Mutations at the interface of a nanobody with LscR

The target was the protein LscR, possibly a single domain of it, with this sequence: MQTTGSHGMNEILDQLRKEFATPCPSLSAVRERYFSHLSNDRNLLRKINAGRIDLKVSRTGGSRQGHPFVYLHDLAKYLSAIVTNRAA

The binder was a nanobody, numbered sequentially rather than by an antibody scheme, that began as: QVQLQESGGGLVQPGGSLRLSCAASGDFFSLIAVGWYRQAPGHQRELVAVKAGSLFILYTESVKGRFTISRDNARKMVYLQMNSLKPEDTAVYYCNARRQIYSGGKITYEDYWGQGTQVTVSS

The predicted pose of the binder on its target:
């Protein structure tokens, strides 16, 4: 049961911390590394807003006018959900 | 629908190398994750390596620095390069892929498995 962390949320988060200099990289930085097949942030946001990518995006100041960024723990949650859980 | 076919297994000496290949048929670009798992006699199937999205890669600790997973979109192939092989790497290796299904406003996942290829590292 801590087993969502078997490959594990903690391992994924540790790897992300080594890849990014901040716990809250910009949406652009995340897109360039993990969604590079999407040509711009608007395309990524469109998929997120439509529910096709289950990634939580945050905004500076908590408003829609703020710059979009992603907490690493939210990125780790996304990655954990898409890796195959195989211990069955 | 996706079908996976592994190849490249065999018998090698300790310290040797093998490259496993996994040919995918069907909708390769819908695969959000590809991976390799292995099962030794008397053990459960365990993760070896997984590649998700364009850059995320996770390895089980015992193979870090020795194994490399890669994905070739043009050829619809997934590879596992295995170097510095040890007797404890002996297992049937399975290619795995995961497809995301978006339907009814919800995301669900579908897993595909190959039939396996035997890797034996003689002691």

The site on LscR comprised helical residues, including Ile12, Gln15, Tyr34, Leu79, Ala81 and Ile82, and loops around Ser36, Arg52 and Thr84. All structures and binding changes were computed from modelled interfaces, and none was measured. Each design was made from, and compared with, the best so far, called the template. Mutations were always in the binder.

The first design had leucine in place of Phe56 and asparagine in place of Leu58, both in CDR2. Phe56 had rested among target Ile12, Gln15, Tyr34 and Leu79, while Leu58 grazed Glu11 and Gln15. The pair was predicted to be deleterious. No reliable pose emerged, possibly because leucine underfilled that largely hydrophobic patch.

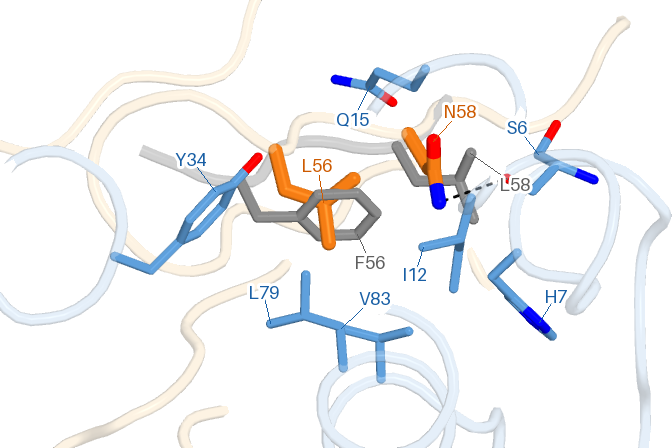
Leu56 and Asn58 near target Ile12, Gln15 and Tyr34, with old side chains gray, new ones orange and target residues blue. Throughout, dashed lines are the polar contacts of just the one model drawn; only those that persist from model to model count as bonds in the text.

Methionine in place of Phe56, at the same patch, came with isoleucine in place of Asn96, a CDR3 residue without steady contact. The predicted effect was neutral. Met56 kept the ring's partners and added target Leu16, suggesting that a long, flexible side chain could substitute here. Ile96 made no lasting contact.

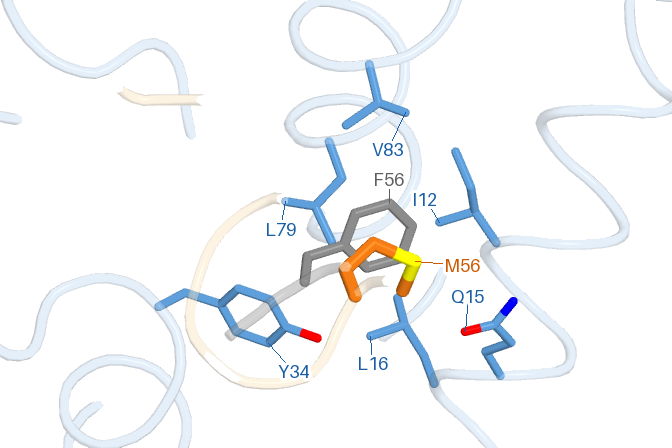
Methionine in place of Phe56, among target Ile12, Leu16, Tyr34 and Leu79.

In CDR2, glycine in place of Ser54 was paired with leucine in place of Ile57. Ser54 had hydrogen-bonded to target Ser36, and the Ile57 backbone to Gln15. This design was expected to be a stronger binder and became the template. Both bonds disappeared, but Phe56 reached target Leu16, and binder Asp111 and Trp113 engaged Thr84. Glycine's flexibility may have let the binder settle differently.

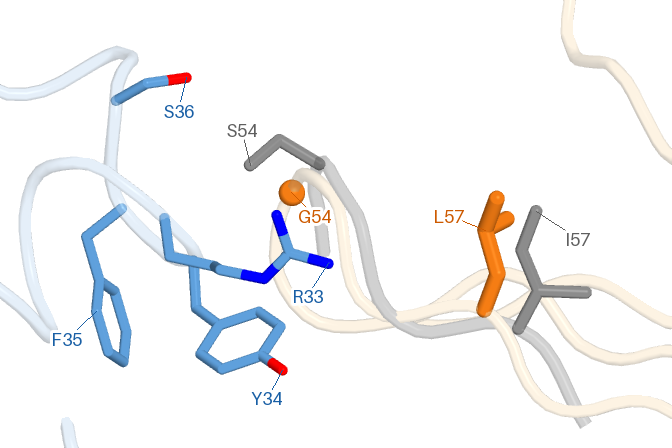
The Gly54 and Leu57 design beside target Tyr34, Phe35 and Ser36.

Next came glutamine in place of Tyr102 and arginine in place of Tyr109, both in CDR3. Tyr102 had bonded to the target's Ala50 backbone and lain against Gly51 and Arg52; Tyr109 had covered Ala81 and Ile82. The predicted effect was negative. Gln102 kept the bond but lost Gly51, while Arg109 brought charge to the same nonpolar pair. Either change could have been responsible.

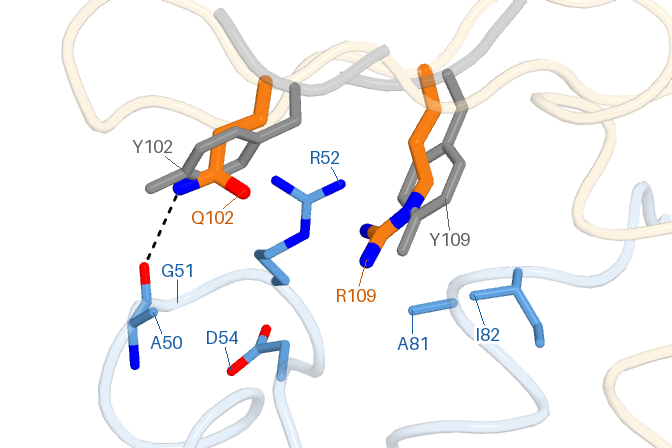
Gln102 and Arg109 with target Ala50, Arg52, Ala81 and Ile82.

Leucine in place of CDR3's Ile107, which leaned on target Arg52 and Ile53, accompanied phenylalanine in place of Tyr109, over Ala81 and Ile82. Predicted binding was essentially unchanged. Leu107 only skimmed the target and Phe109 retained Ile82, while binder Leu57 gained a backbone bond to Gln15, perhaps compensating.

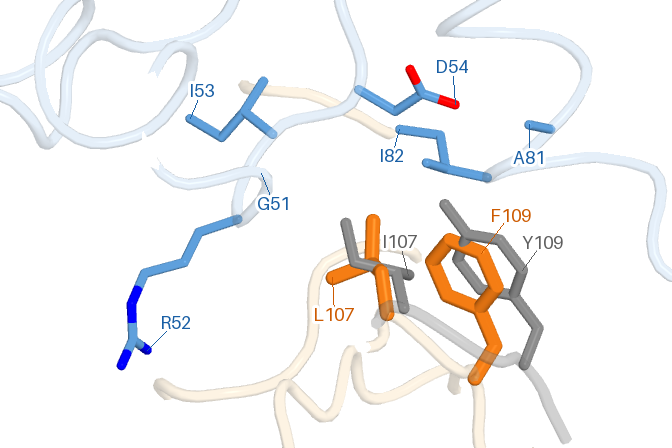
Leu107 and Phe109 with target Arg52, Ile53, Ala81 and Ile82.

Another design put phenylalanine in place of Ile32, in CDR1, and glutamate in place of Tyr109. Both old residues had touched target Ile82. It was much less likely to bind, by the model, and could not be placed confidently. Crowding by the new ring, or a carboxylate against nonpolar surface, could explain this.

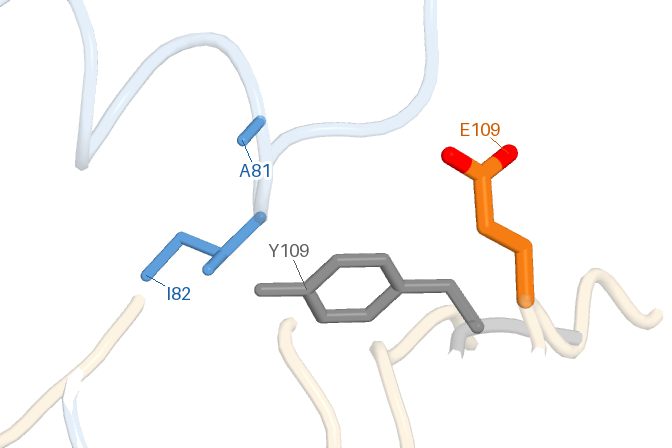
Glutamate in place of Tyr109, overlaid on the template's pose near target Ala81 and Ile82.

Asparagine in place of Gly54, which brushed target Tyr34, was combined with tyrosine in place of Ile107, the neighbor of Arg52 and Ile53. The mutations were predicted to be strongly deleterious. The pose became uncertain; both added bulk, which may not have fitted.

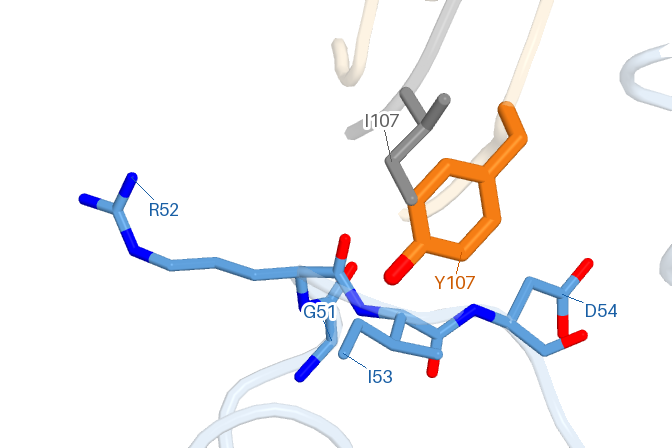
Tyrosine in place of Ile107, overlaid on the template's pose near target Arg52 and Ile53.

Methionine in place of Gly53 and histidine in place of Leu58 altered CDR2 residues with only faint contacts, the former around target Phe35 and Ile82, the latter around Glu11 and Gln15. The model predicted a neutral result. Met53 nestled against target Phe35, Tyr78 and Ile82, and His58 hydrogen-bonded to Glu11 and Gln15. Binder Ala52 lost Ile82 and Phe56 lost Leu16, possibly cancelling those gains.

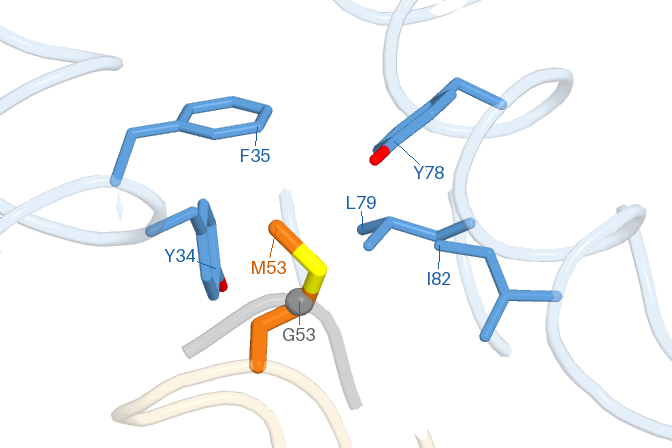
Methionine in place of Gly53, beside target Phe35, Tyr78 and Ile82.

Tryptophan in place of Tyr109, over target Ala81 and Ile82, came with glutamate in place of CDR3's Asp111, which hydrogen-bonded to Thr84. A weaker binder was expected. No dependable pose was found, and either larger side chain might have disturbed the fit.

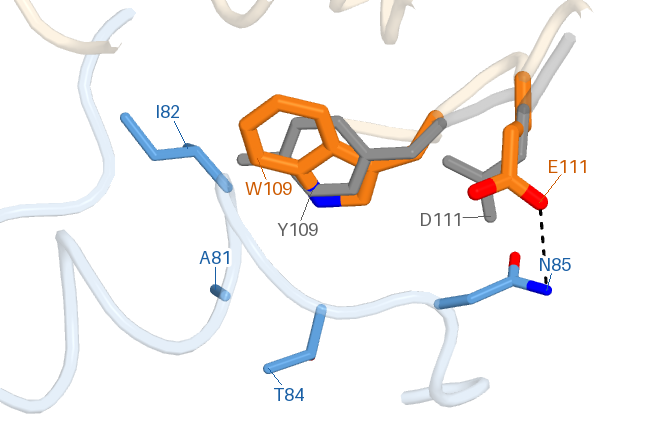
Trp109 and Glu111 near target Ala81, Ile82 and Thr84.

Valine in place of Leu55, a CDR2 contact of target Arg33, was joined by arginine in place of Tyr102, the partner of Ala50, Gly51 and Arg52. The predicted effect was negative. Val55 shifted to target Tyr34. Arg102 preserved the tyrosine's contacts but set a positive charge near Arg52, a plausible source of repulsion.

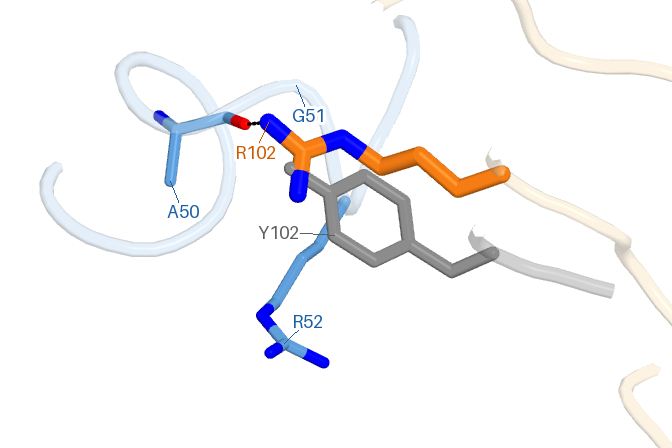
Arginine in place of Tyr102, beside target Ala50, Gly51 and Arg52.

Glycine in place of Leu55, against target Arg33, was tried with phenylalanine in place of Tyr109, against Ala81 and Ile82. This design was far more likely to bind, by the model, and became the template. Gly55 scarcely met the target, Phe109 kept both contacts, binder Leu57 bonded to Gln15, and binder Arg98 settled against Thr84. A more pliable CDR2 and a less polar ring may both have helped, as neither was tested alone.

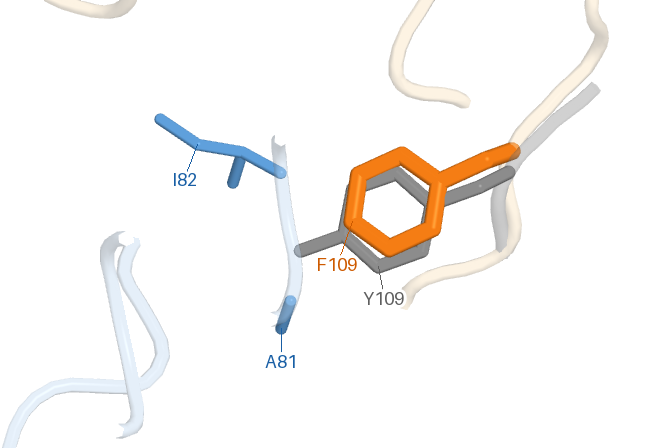
Phenylalanine in place of Tyr109, over target Ala81 and Ile82.

Lysine in place of Leu58, now against target Ile12, was paired with tyrosine in place of Phe109, over Ala81 and Ile82. The combination was predicted to be deleterious. Lys58 formed a salt bridge with target Glu11 but gave up Ile12, Tyr109 lost Ala81, and binder Arg98 released Thr84. The salt bridge apparently did not repay these losses.

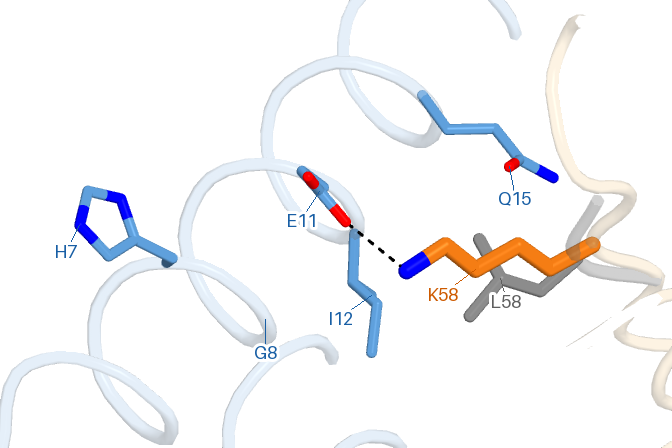
Lysine in place of Leu58, near target Glu11, Ile12 and Gln15.

Methionine in place of Phe56, in the target's Ile12 and Tyr34 patch, came with serine in place of Arg98. That CDR3 arginine had bonded to the target's Ala81 backbone and Thr84, and touched Ile82. A much weaker binder was expected, and no pose was trustworthy. Serine was probably too short to replace arginine, although Met56 may also have cost something on this template.

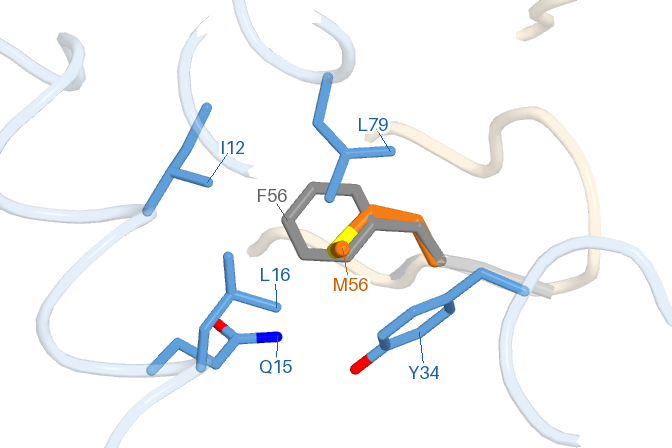
Methionine in place of Phe56, overlaid on the template's pose near target Ile12, Tyr34 and Leu79.

Serine in place of Gly54 and tyrosine in place of Phe109 restored two starting residues. The glycine backbone had bonded to target Tyr34 and Ser36, and the ring had covered Ala81 and Ile82. The predicted effect was negative. Ser54 bonded to the backbones of the same partners, while Tyr109 again lost Ala81, suggesting that its hydroxyl suited this template poorly.

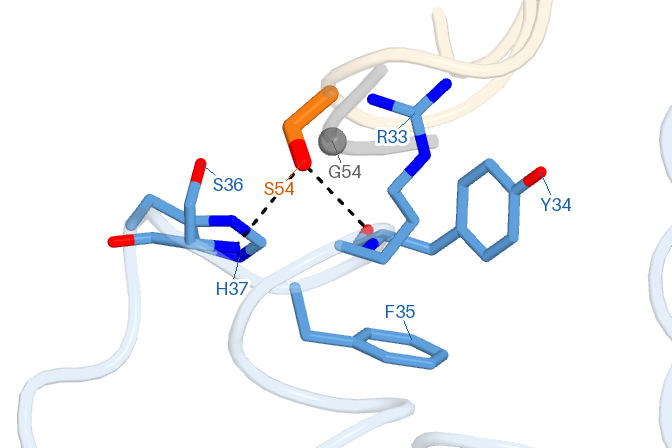
Serine in place of Gly54, beside target Tyr34, Phe35 and Ser36.

Phenylalanine in place of Gly55, which just reached target Arg33 and Tyr34, accompanied methionine in place of Phe56, among Ile12, Gln15, Tyr34 and Leu79. The model predicted a strongly deleterious result. Phe55 pressed against Arg33 and Tyr34, and Met56 added Leu16, but binder Gly54 lost its backbone bond to Tyr34. The added bulk may have distorted the loop.

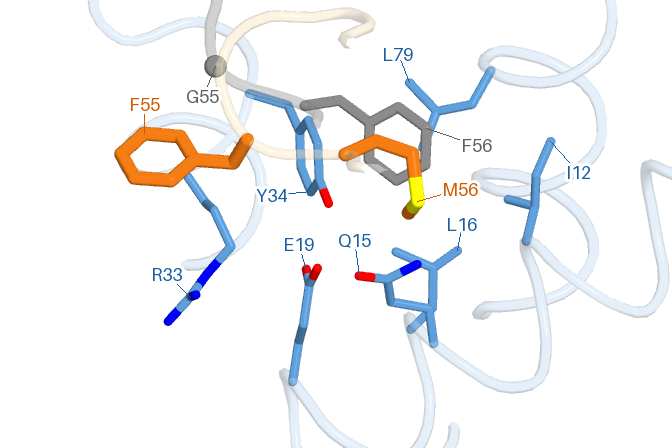
Phe55 and Met56 with target Ile12, Leu16, Arg33 and Tyr34.

Alanine in place of Gly54, the backbone partner of target Tyr34 and Ser36, was combined with leucine in place of Ile107, against Arg52 and Ile53. This design was less likely to bind, by the model. Ala54 held Tyr34 but lost Ser36, and Leu107 lost Ile53. Even a methyl group may have hindered CDR2's approach, though the mutations were not separated.

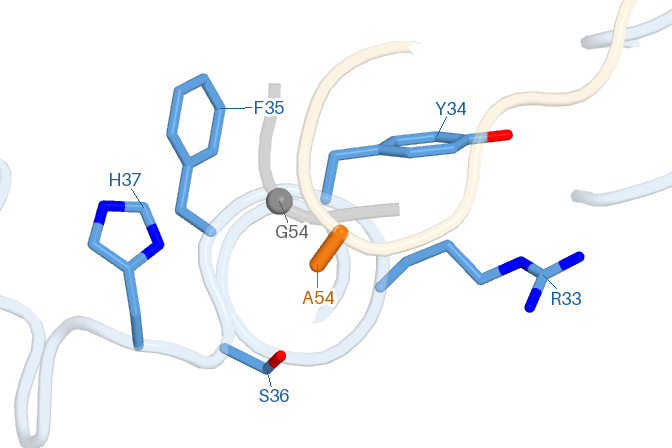
Alanine in place of Gly54, beside target Tyr34 and Ser36.

Serine in place of Leu31, a CDR1 residue without steady contact, came with leucine in place of Gly53, which lightly touched target Tyr34 and Ile82. The pair was predicted to be beneficial and was kept. Leu53 met target His37, Gly54 exchanged its Tyr34 bond for backbone pairing with Phe35 and Ser36, and Phe56 reached Val83. This rearrangement plausibly helped; Ser31 stayed off the interface, leaving its contribution unexplained.

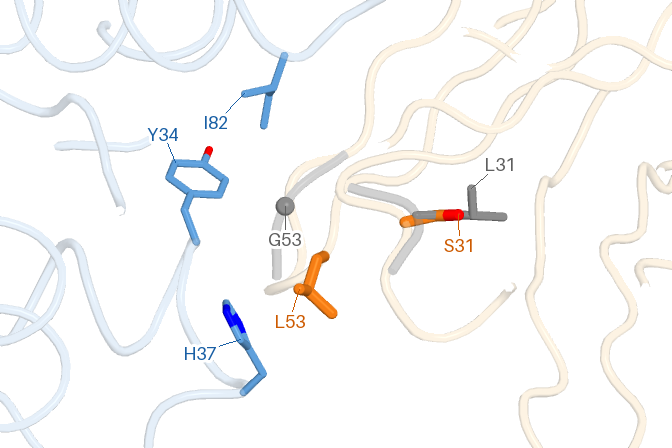
The Leu53 and Ser31 design with target Tyr34, His37 and Ile82.

That design was the best overall, carrying Ser31, Leu53, Gly54, Gly55, Leu57 and Phe109. It had a confidently modelled interface and was predicted to bind far better than the start. Its sequence was: QVQLQESGGGLVQPGGSLRLSCAASGDFFSSIAVGWYRQAPGHQRELVAVKALGGFLLYTESVKGRFTISRDNARKMVYLQMNSLKPEDTAVYYCNARRQIYSGGKITFEDYWGQGTQVTVSS

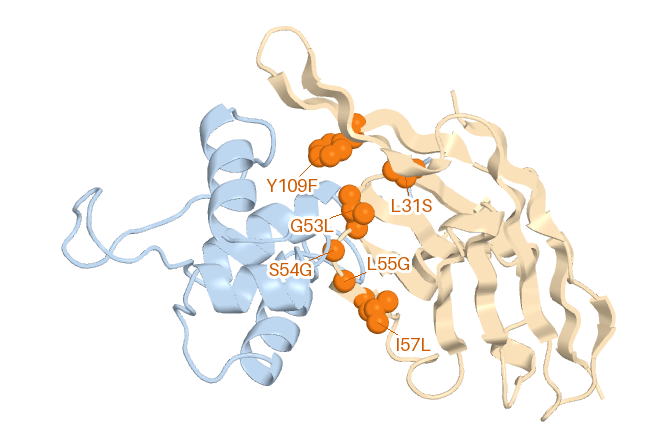
The final complex, with the target pale blue, the binder pale orange and side chains differing from the start as orange spheres.

The predictions favored hydrophobic cover of the target's helices: binder Phe56 among Ile12, Tyr34, Leu79 and Val83, Leu58 against Ile12, and Ile32 and Phe109 on Ile82. In CDR2 they favored glycines at 54 and 55, allowing backbone bonds to the target's Ser36 loop, with room for leucine at 53. Polar anchoring came from binder Arg98 and Asp111 around target Ala81 and Thr84, and from Gln100 and Tyr102 at the Arg52 and Ala50 backbones, with binder Ile107 alongside. Because mutations came in pairs, these preferences remained inferences. The model generally disfavored side chains at binder positions 54 and 55, charge or extra bulk at 109, a short residue at 98, and positive charge beside target Arg52.